# Nanobody edits against the FKBP-type domain of trigger factor

The target was the FKBP-type peptidyl-prolyl isomerase domain of trigger factor from Roseobacter denitrificans. The site was a pocket rich in aromatic residues, formed by strands and loops, with polar groups around its rim. Every structure and outcome here reflects how a structure prediction model saw the interface, and none came from a laboratory measurement.

Target sequence: GDQIVMDFLGKVDGEAFDGGAAEDYPLVLGSNSFIPGFEEQLVGVKAGEEKAVTVTFPENYQAENLAGKEAVFECTVKEVKKPVPA

Starting nanobody: QVQLVESGGGLVQAGDSLRLSCAASGRTDEIQDVAWFRQAPGKEREFVAAIDWIRGLPYYADSVRGRFTISKDNAKNTVNLRMNSLKSEDTAIYYCAASRRFIFGGSFREEDFDYWGQGTQVTVSS

Predicted starting complex, target first:
């Protein structure tokens, strides 16, 4: 998939949590590197688009304050790039 | 498909500093987080420090915060652990590990890591 470059700010119960925010983060859609359900909500996004991505952390997630909780990530898409061959 | 090789372990005295290196090769584009774990004799492997591969954001276990510094050398695809003010309780085999998943929340468990090095011994004598 495409690589997007985005800012994101994750919130649980309306409050940001540590390690849940980034600026200019490159994410390859389809890499399965983020929480299940995250990446598919960003398929088709365009540069400049703001998107609220809602996911539920797995019940067995390593961070107890996040495990089983619904989070909303406020994403701002800055770039969308086609895959670059190695 | 990711290979990790640790180096830099050894025997030092309490209060000394030591620098561990973890060289990554192979499909390093798959890496999201790199961490150091350690295992003391007779104990379970425990988290020491982690660094986000892309952002360079470091995380530390409470027992090492303020004494250890984790960093990434992008030119060499290495992650370094600078250990200052070493104590006898820091004696352990130190393992480098890499995850293909972004780990939120700053909590790192060994089962969340996909690739492991063979470990390097650190021994701190008093």
């Amino acid at each position: 998939g495409d690589q997007i470059v985005m800012d994101f700010l994750g919130k649980v119960d309306g409050e940001a949590f540590d390690g849940g925010a980034a600026e200019d983060y490159p994410l390859v859609l389809g890499s399965n590197s983020f929480i299940p359900g995250f990446e598919e909500q960003l398929v088709g996004v365009k540069a400049g688009e703001e998107k609220a991505v809602t996911v539920t952390f797995p019940e067995n997630y390593q961070a107890e304050n996040l495990a089983g909780k619904e989070a909303v990530f406020e994403c701002t898409v800055k770039e969308v790039k086609k895959p670059v061959p190695a | 498909q990711v290979q990790l090789v640790e180096s830099g372990g050894g025997l030092v005295q309490a209060g000394d500093s030591l620098r561990l290196s973890c060289a990554a090769s192979g499909r390093t584009d798959e890496i999201q987080d790199v961490a150091w774990f350690r295992q003391a004799p007779g104990k379970e492997r425990e988290f020491v420090a982690a660094i986000d591969w892309i952002r360079g954001l470091p995380y530390y276990a409470d027992s090492v915060r303020g004494r250890f510094t984790i960093s990434k050398d992008n030119a060499k695809n290495t992650v370094n652990l600078r250990m200052n003010s070493l104590k006898s309780e820091d004696t352990a085999i130190y393992y480098c590990a890499a995850s293909r998943r972004f780990i939120f929340g700053g909590s790192f468990r060994e089962e969340d890591f996909d690739y492991w090095g063979q470990g390097t011994q650190v021994t701190v004598s008093s």

Numbering is sequential along each chain, with no antibody scheme. At the start, binder Phe104 in CDR3 sat among target Phe8, Phe17, Gly20, Phe34, Ile35, Phe57, Tyr61 and Phe73. The binder's CDR1 and CDR2 lay near target Tyr25, and the later part of CDR3 gathered around target Gln62.

1. The first variant carried Gly105→Lys in CDR3, and the predicted effect was negative. The glycine had only grazed target Asp18, Ala63 and Leu66, and with lysine the binder could not be placed reliably. There may have been too little room for a side chain between these loops.

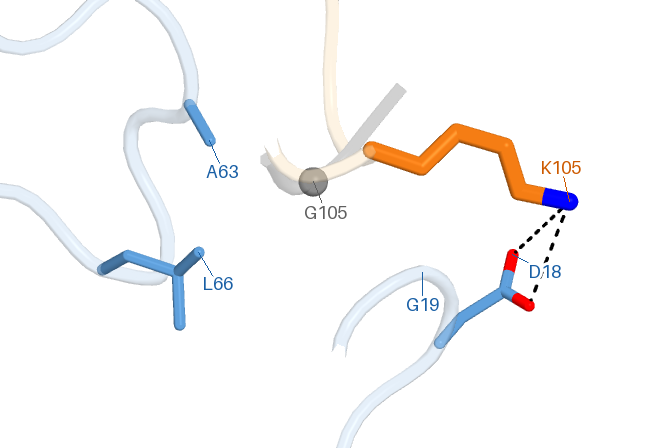
Gly105→Lys with target Asp18, Gly19, Ala63 and Leu66; close-ups show the old side chain in gray, the new in orange and target residues in blue. In every panel, a dashed line is a polar contact in that particular model; the discussion ignores those that don't recur across predictions.

2. Ile103→Asn in CDR3 had a neutral predicted effect and was not kept. Asparagine rested against target Gln62 as isoleucine had, suggesting that this contact did not need a hydrophobic residue. Elsewhere, binder Phe102 gained contact with target Phe8, while binder Arg55 lost its packing against target Tyr25.

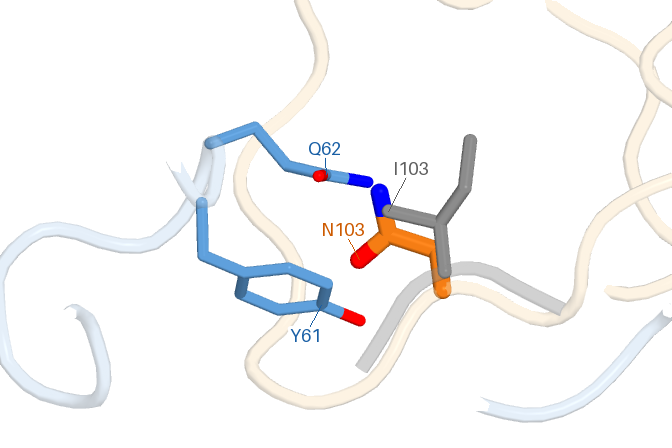
Ile103→Asn beside target Tyr61 and Gln62.

3. For Ser107→Asn in CDR3, the predicted effect was negative. Serine had lain against target Gln62 and Ala63, whereas the variant had no dependable binding geometry. The longer amide side chain perhaps fitted poorly against that loop.

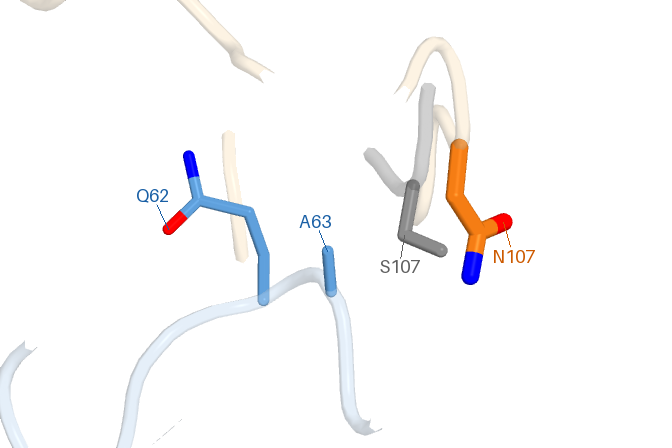
Ser107→Asn beside target Gln62 and Ala63.

4. Pairing Ile54→Arg in CDR2 with Ser107→Asn gave a negative predicted effect. Ile54 had offered a hydrophobic surface to the rings of target Tyr25 and Pro26, but the variant's placement was too uncertain to show new contacts. Since Asn107 was unfavorable alone, the arginine could not be judged separately.

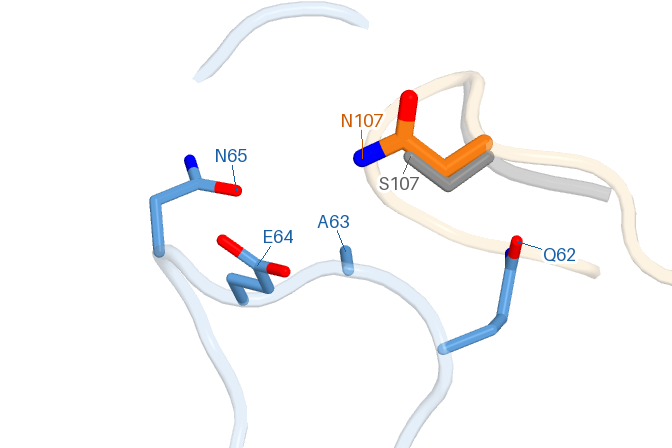
Ser107→Asn with target Gln62, Ala63, Glu64 and Asn65.

5. Phe102→Met and Ile103→Leu, both in CDR3, left the prediction about level. Met102 preserved the packing against target Tyr25 and Phe34 and the backbone hydrogen bond with target Ser33, and Leu103 still met target Gln62. New hydrogen bonds, from binder Arg55 to the target Gly19 backbone and from the binder Phe104 backbone to Gln62, brought no net benefit. The starting sequence remained the working design.

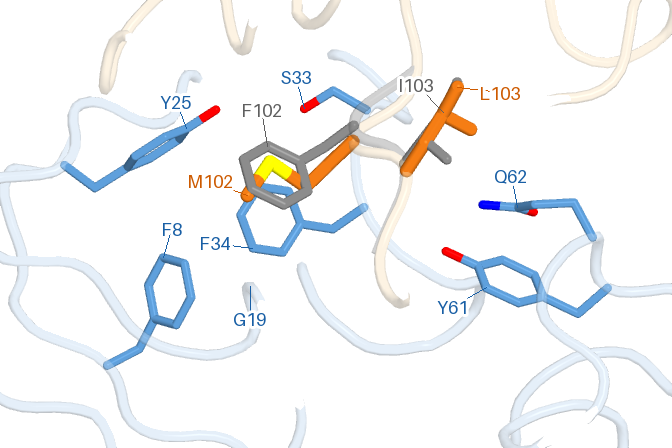
Phe102→Met and Ile103→Leu with target residues including Tyr25, Ser33, Phe34 and Gln62.

6. With Phe102→Val and Ser107→Thr, the predicted effect was positive, and both entered the working design. Val102 gave up target Tyr25 but still contacted target Phe34 and bonded backbone to backbone with target Ser33. Thr107 kept serine's contacts with target Gln62 and Ala63. Binder Arg55 gained a hydrogen bond to the backbone of target Gly19, which binder Phe104 now also touched. The β-branched side chains may have steadied CDR3, although neither edit was tested alone.

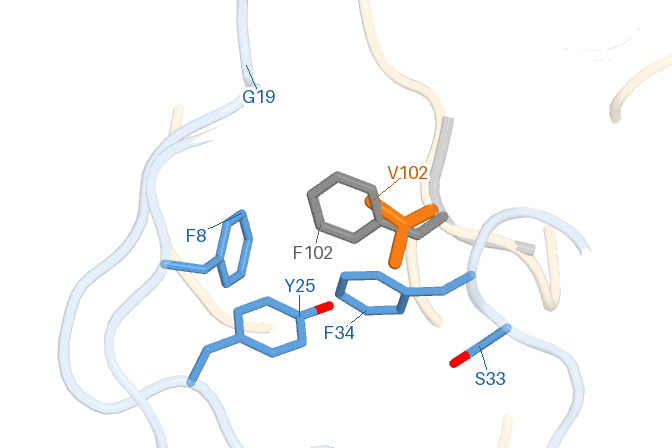
Phe102→Val with target Phe8, Gly19, Tyr25, Ser33 and Phe34.

7. Gln32→Lys in CDR1 had a positive predicted effect and was carried forward. Glutamine had hydrogen-bonded to target Tyr25 and leaned on target Ser33, while lysine retained only the Ser33 contact. The contacts did not explain the gain.

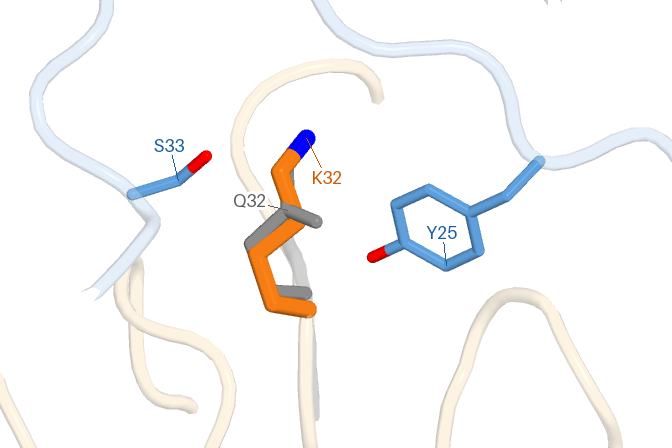
Gln32→Lys beside target Tyr25 and Ser33.

8. The predicted effect of Arg55→Ile in CDR2 with Arg109→Thr in CDR3 was negative. Ile55 still met target Tyr25 but lost target Ala22 and the hydrogen bonds to the target backbone at Gly19 and Ala21. Thr109 lost arginine's bond to the target Asn60 backbone and scarcely reached target Gln62, which also lost contact with binder Ile103. Removing long hydrogen-bond donors probably mattered, but the cost could not be divided between the edits.

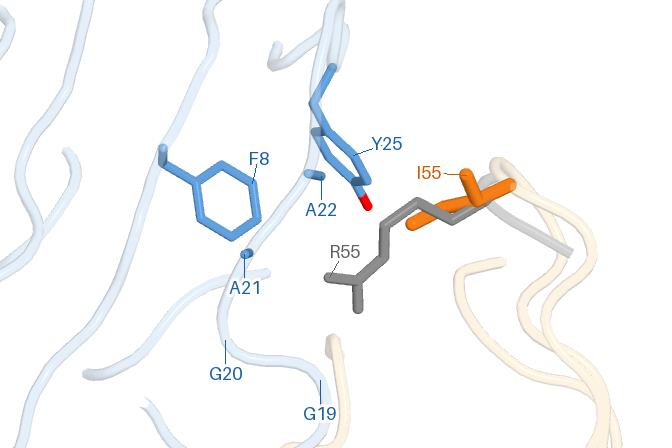
Arg55→Ile with target Phe8, Gly19 to Ala22, and Tyr25.

9. Phe104→Trp in CDR3 gave a positive predicted effect and joined the working design. Tryptophan kept all of phenylalanine's pocket contacts and its backbone hydrogen bond to target Tyr61. It also reached target Phe8, which Phe104 no longer contacted by this stage, so the larger ring probably filled the aromatic pocket better. At the rim, binder Asp112 gained a hydrogen bond to target Gln62, and binder Arg109 moved its bond from the backbone of target Asn60 to that of Gln62. Binder Gly105 lost a backbone bond with target Asp18.

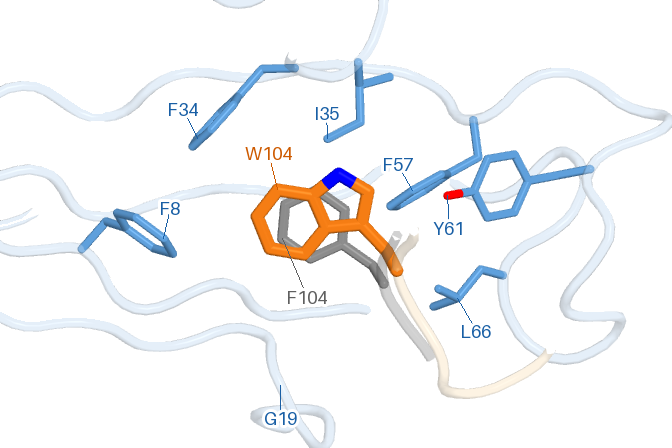
Phe104→Trp among target Phe8, Gly19, Phe34, Ile35, Phe57, Tyr61 and Leu66.

10. Thr28→Ile in CDR1 made little predicted difference and was set aside. Neither side chain had a persistent contact with the target, which probably explained the indifference to polarity here.

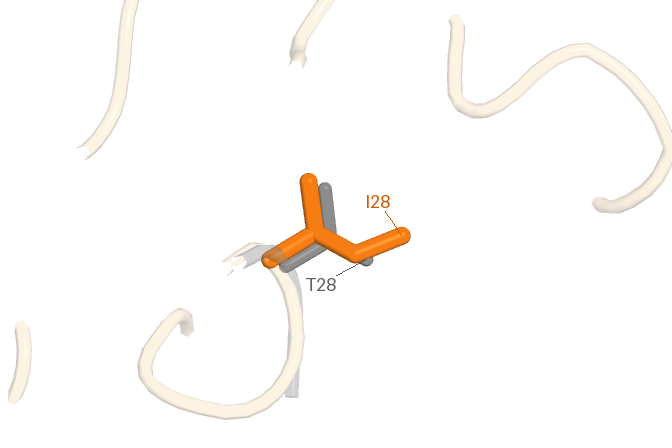
Thr28→Ile, with no target residue near enough to draw.

11. Gly105→Asn and Arg109→Glu together had a strongly negative predicted effect. Gly105 had skimmed target Asp18, Ala63, Asn65 and Leu66, and Arg109 had lain against target Gln62 and bonded to its backbone. No trustworthy arrangement emerged for the variant. Asparagine may have crowded the rim, and glutamate could not replace arginine as a hydrogen-bond donor, so either edit might have contributed.

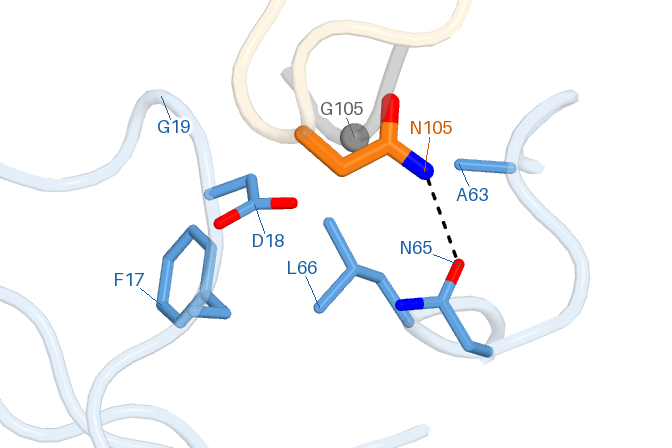
Gly105→Asn with target Phe17, Asp18, Gly19, Ala63, Asn65 and Leu66.

12. This variant combined Thr28→Ile in CDR1, Gly56→Glu in CDR2 and Asp112→Asn in CDR3. The predicted effect was positive, and all three were kept. Binder positions 28 and 56 had no stable target contact before or after. Asn112 stayed against target Gln62 without aspartate's hydrogen bond, and binder Arg109 lost its bond to the Gln62 backbone. These changes did not account for the improvement, and no single edit could be credited.

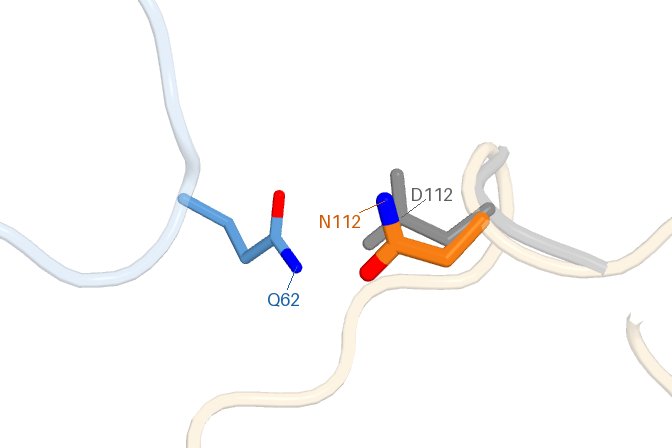
Asp112→Asn beside target Gln62.

13. For Arg55→Tyr and Tyr59→Asn in CDR2, with Asn112→His in CDR3, the predicted effect was strongly negative. Arg55 had bonded to the target backbone at Gly19 and Ala21, Tyr59 had brushed target Gly19, and Asn112 had contacted target Gln62. The variant could not be positioned with confidence. Loss of the arginine's bonds was a plausible cause, though this variant did not isolate it.

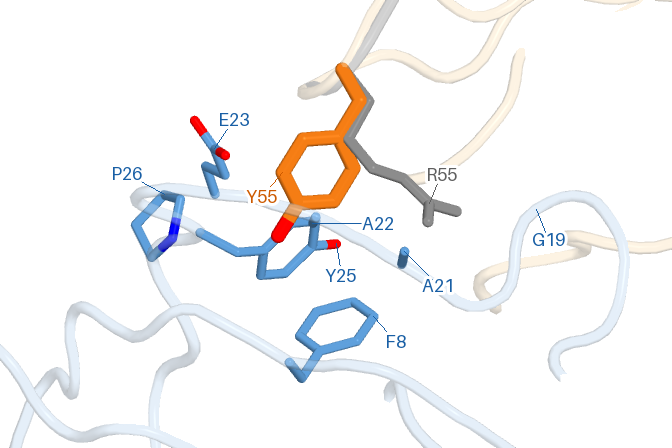
Arg55→Tyr, with the variant laid onto the earlier design's pose, near target residues including Gly19, Ala21, Ala22 and Tyr25.

14. Leu57→Asn in CDR2, with Trp104→Phe and Asn112→Ser in CDR3, produced a negative predicted effect. Binder position 57 lost a faint contact with target Gly19, and Phe104 fell short of target Phe8. Ser112 exchanged packing against target Gln62 for a hydrogen bond, and binder Gly105 regained its backbone bond with target Asp18. Poorer filling of the pocket would agree with variant 9, although the other edits may have shared the cost.

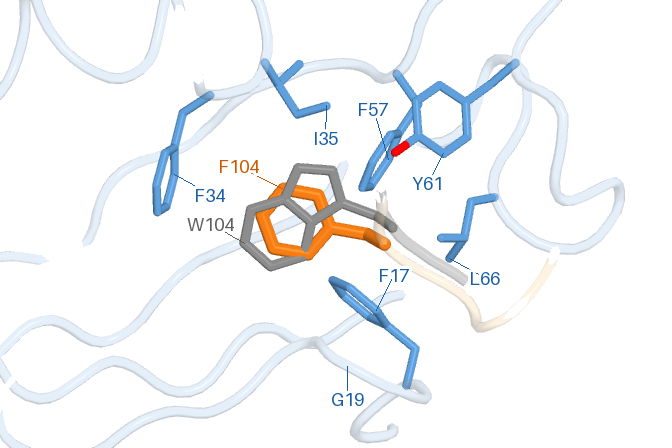
Trp104→Phe among target Phe17, Gly19, Phe34, Ile35, Phe57, Tyr61 and Leu66.

15. Alone, Arg55→Tyr had a strongly negative predicted effect. Arginine had stretched along target Ala22 and Tyr25 while bonding to the target backbone, and the tyrosine variant found no convincing placement. A rigid phenol apparently could not stand in for a flexible chain tipped with hydrogen-bond donors. This edit was enough to give a setback like that of variant 13.

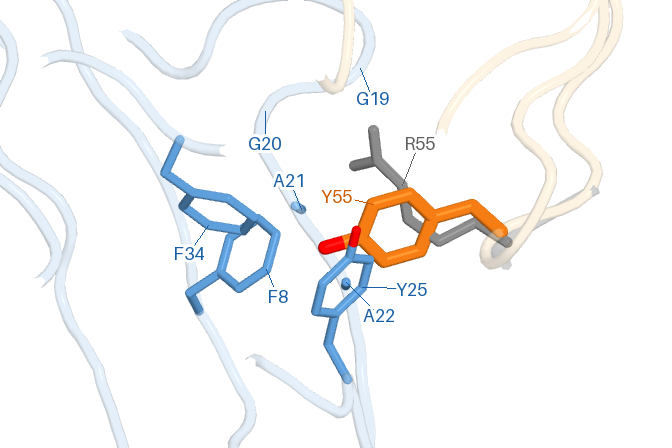
Arg55→Tyr, with the variant laid onto the earlier design's pose, near target Phe8, Gly19 to Ala22, Tyr25 and Phe34.

16. The predicted effect of Arg55→Ala was strongly negative. Alanine made no lasting target contact, giving up both the bonds to target Gly19 and Ala21 and the packing against target Ala22 and Tyr25. Binder Arg109 recovered its bond to the target Gln62 backbone without making up the loss. Because a small residue also fared badly, bulk alone was unlikely to explain the results at position 55.

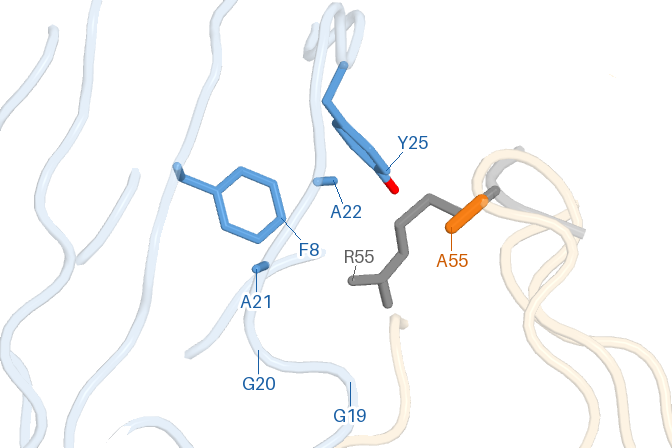
Arg55→Ala with target Phe8, Gly19 to Ala22, and Tyr25.

17. With Arg55→Thr, the predicted effect was negative. Threonine kept contact with target Tyr25 but lost target Ala22 and arginine's hydrogen bonds. Binder Gly105 and Arg109 gained bonds to the backbones of target Asp18 and Gln62, respectively. The retained Tyr25 packing may explain why threonine cost less than alanine.

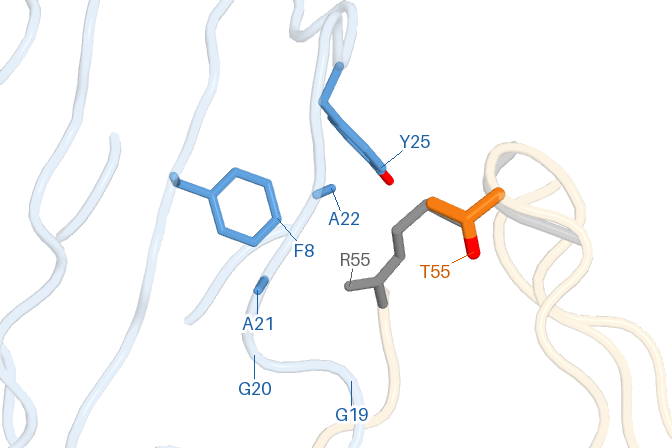
Arg55→Thr with target Phe8, Gly19 to Ala22, and Tyr25.

18. Gly105→Asn by itself gave a strongly negative predicted effect. Glycine had lightly touched target Asp18, Ala63 and Leu66, and asparagine left the binding mode unresolved. Together with the lysine result, this suggested that the position needed glycine's small size or its backbone freedom.

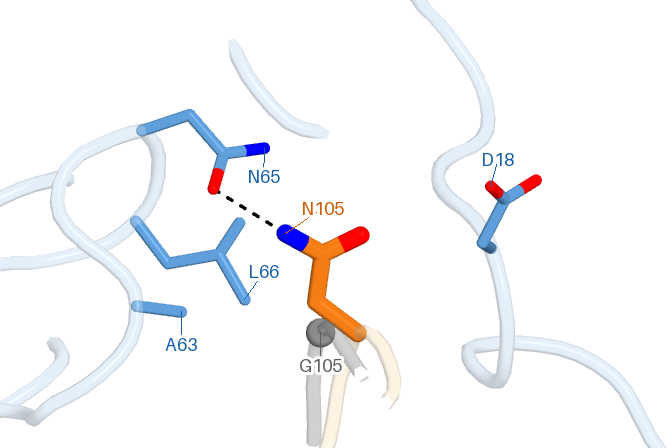
Gly105→Asn with target Asp18, Ala63, Asn65 and Leu66.

The best design was variant 12, which carried Thr28→Ile, Gln32→Lys, Gly56→Glu, Phe102→Val, Phe104→Trp, Ser107→Thr and Asp112→Asn. It was predicted to be far better than the start, and its interface was modelled with confidence.

Final nanobody: QVQLVESGGGLVQAGDSLRLSCAASGRIDEIKDVAWFRQAPGKEREFVAAIDWIRELPYYADSVRGRFTISKDNAKNTVNLRMNSLKSEDTAIYYCAASRRVIWGGTFREENFDYWGQGTQVTVSS

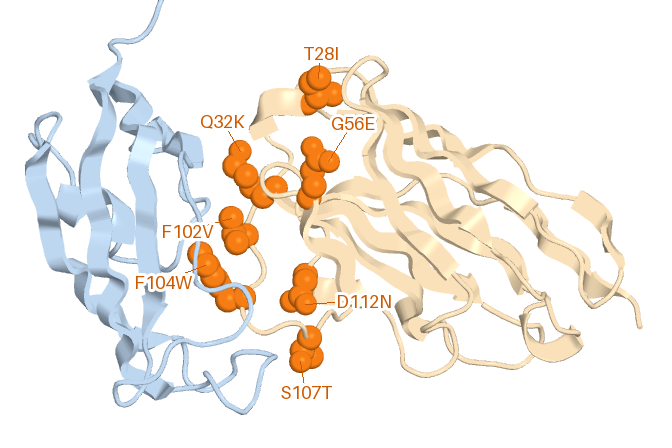
The final complex, with the target in pale blue, the binder in pale orange and side chains that differ from the start as orange spheres.

The predictions favored an interface built on binder positions 104 and 55. At 104, tryptophan suited the aromatic pocket better than phenylalanine. At 55, arginine both bonded to the target backbone at Gly19 and Ala21 and lay against target Ala22 and Tyr25. Glycine was preferred at binder position 105, beside the pocket.

Around this core, the favored binder had Ile54 against target Tyr25 and Pro26, Lys32 against target Ser33, and Arg101 bonded to the target Asn32 backbone. Binder Val102 and Thr107 were favored as a pair, the first a compact hydrophobic residue against target Phe34, the second a small hydroxyl-bearing one against target Gln62 and Ala63. Binder Arg109 and Asn112 added polar side chains against Gln62, while position 103 tolerated both polar and hydrophobic residues.

The edits to avoid were lysine or asparagine at binder position 105, asparagine at 107, and tyrosine, alanine or threonine at 55. Extra hydrogen bonds at the rim did not reliably signal better predicted binding.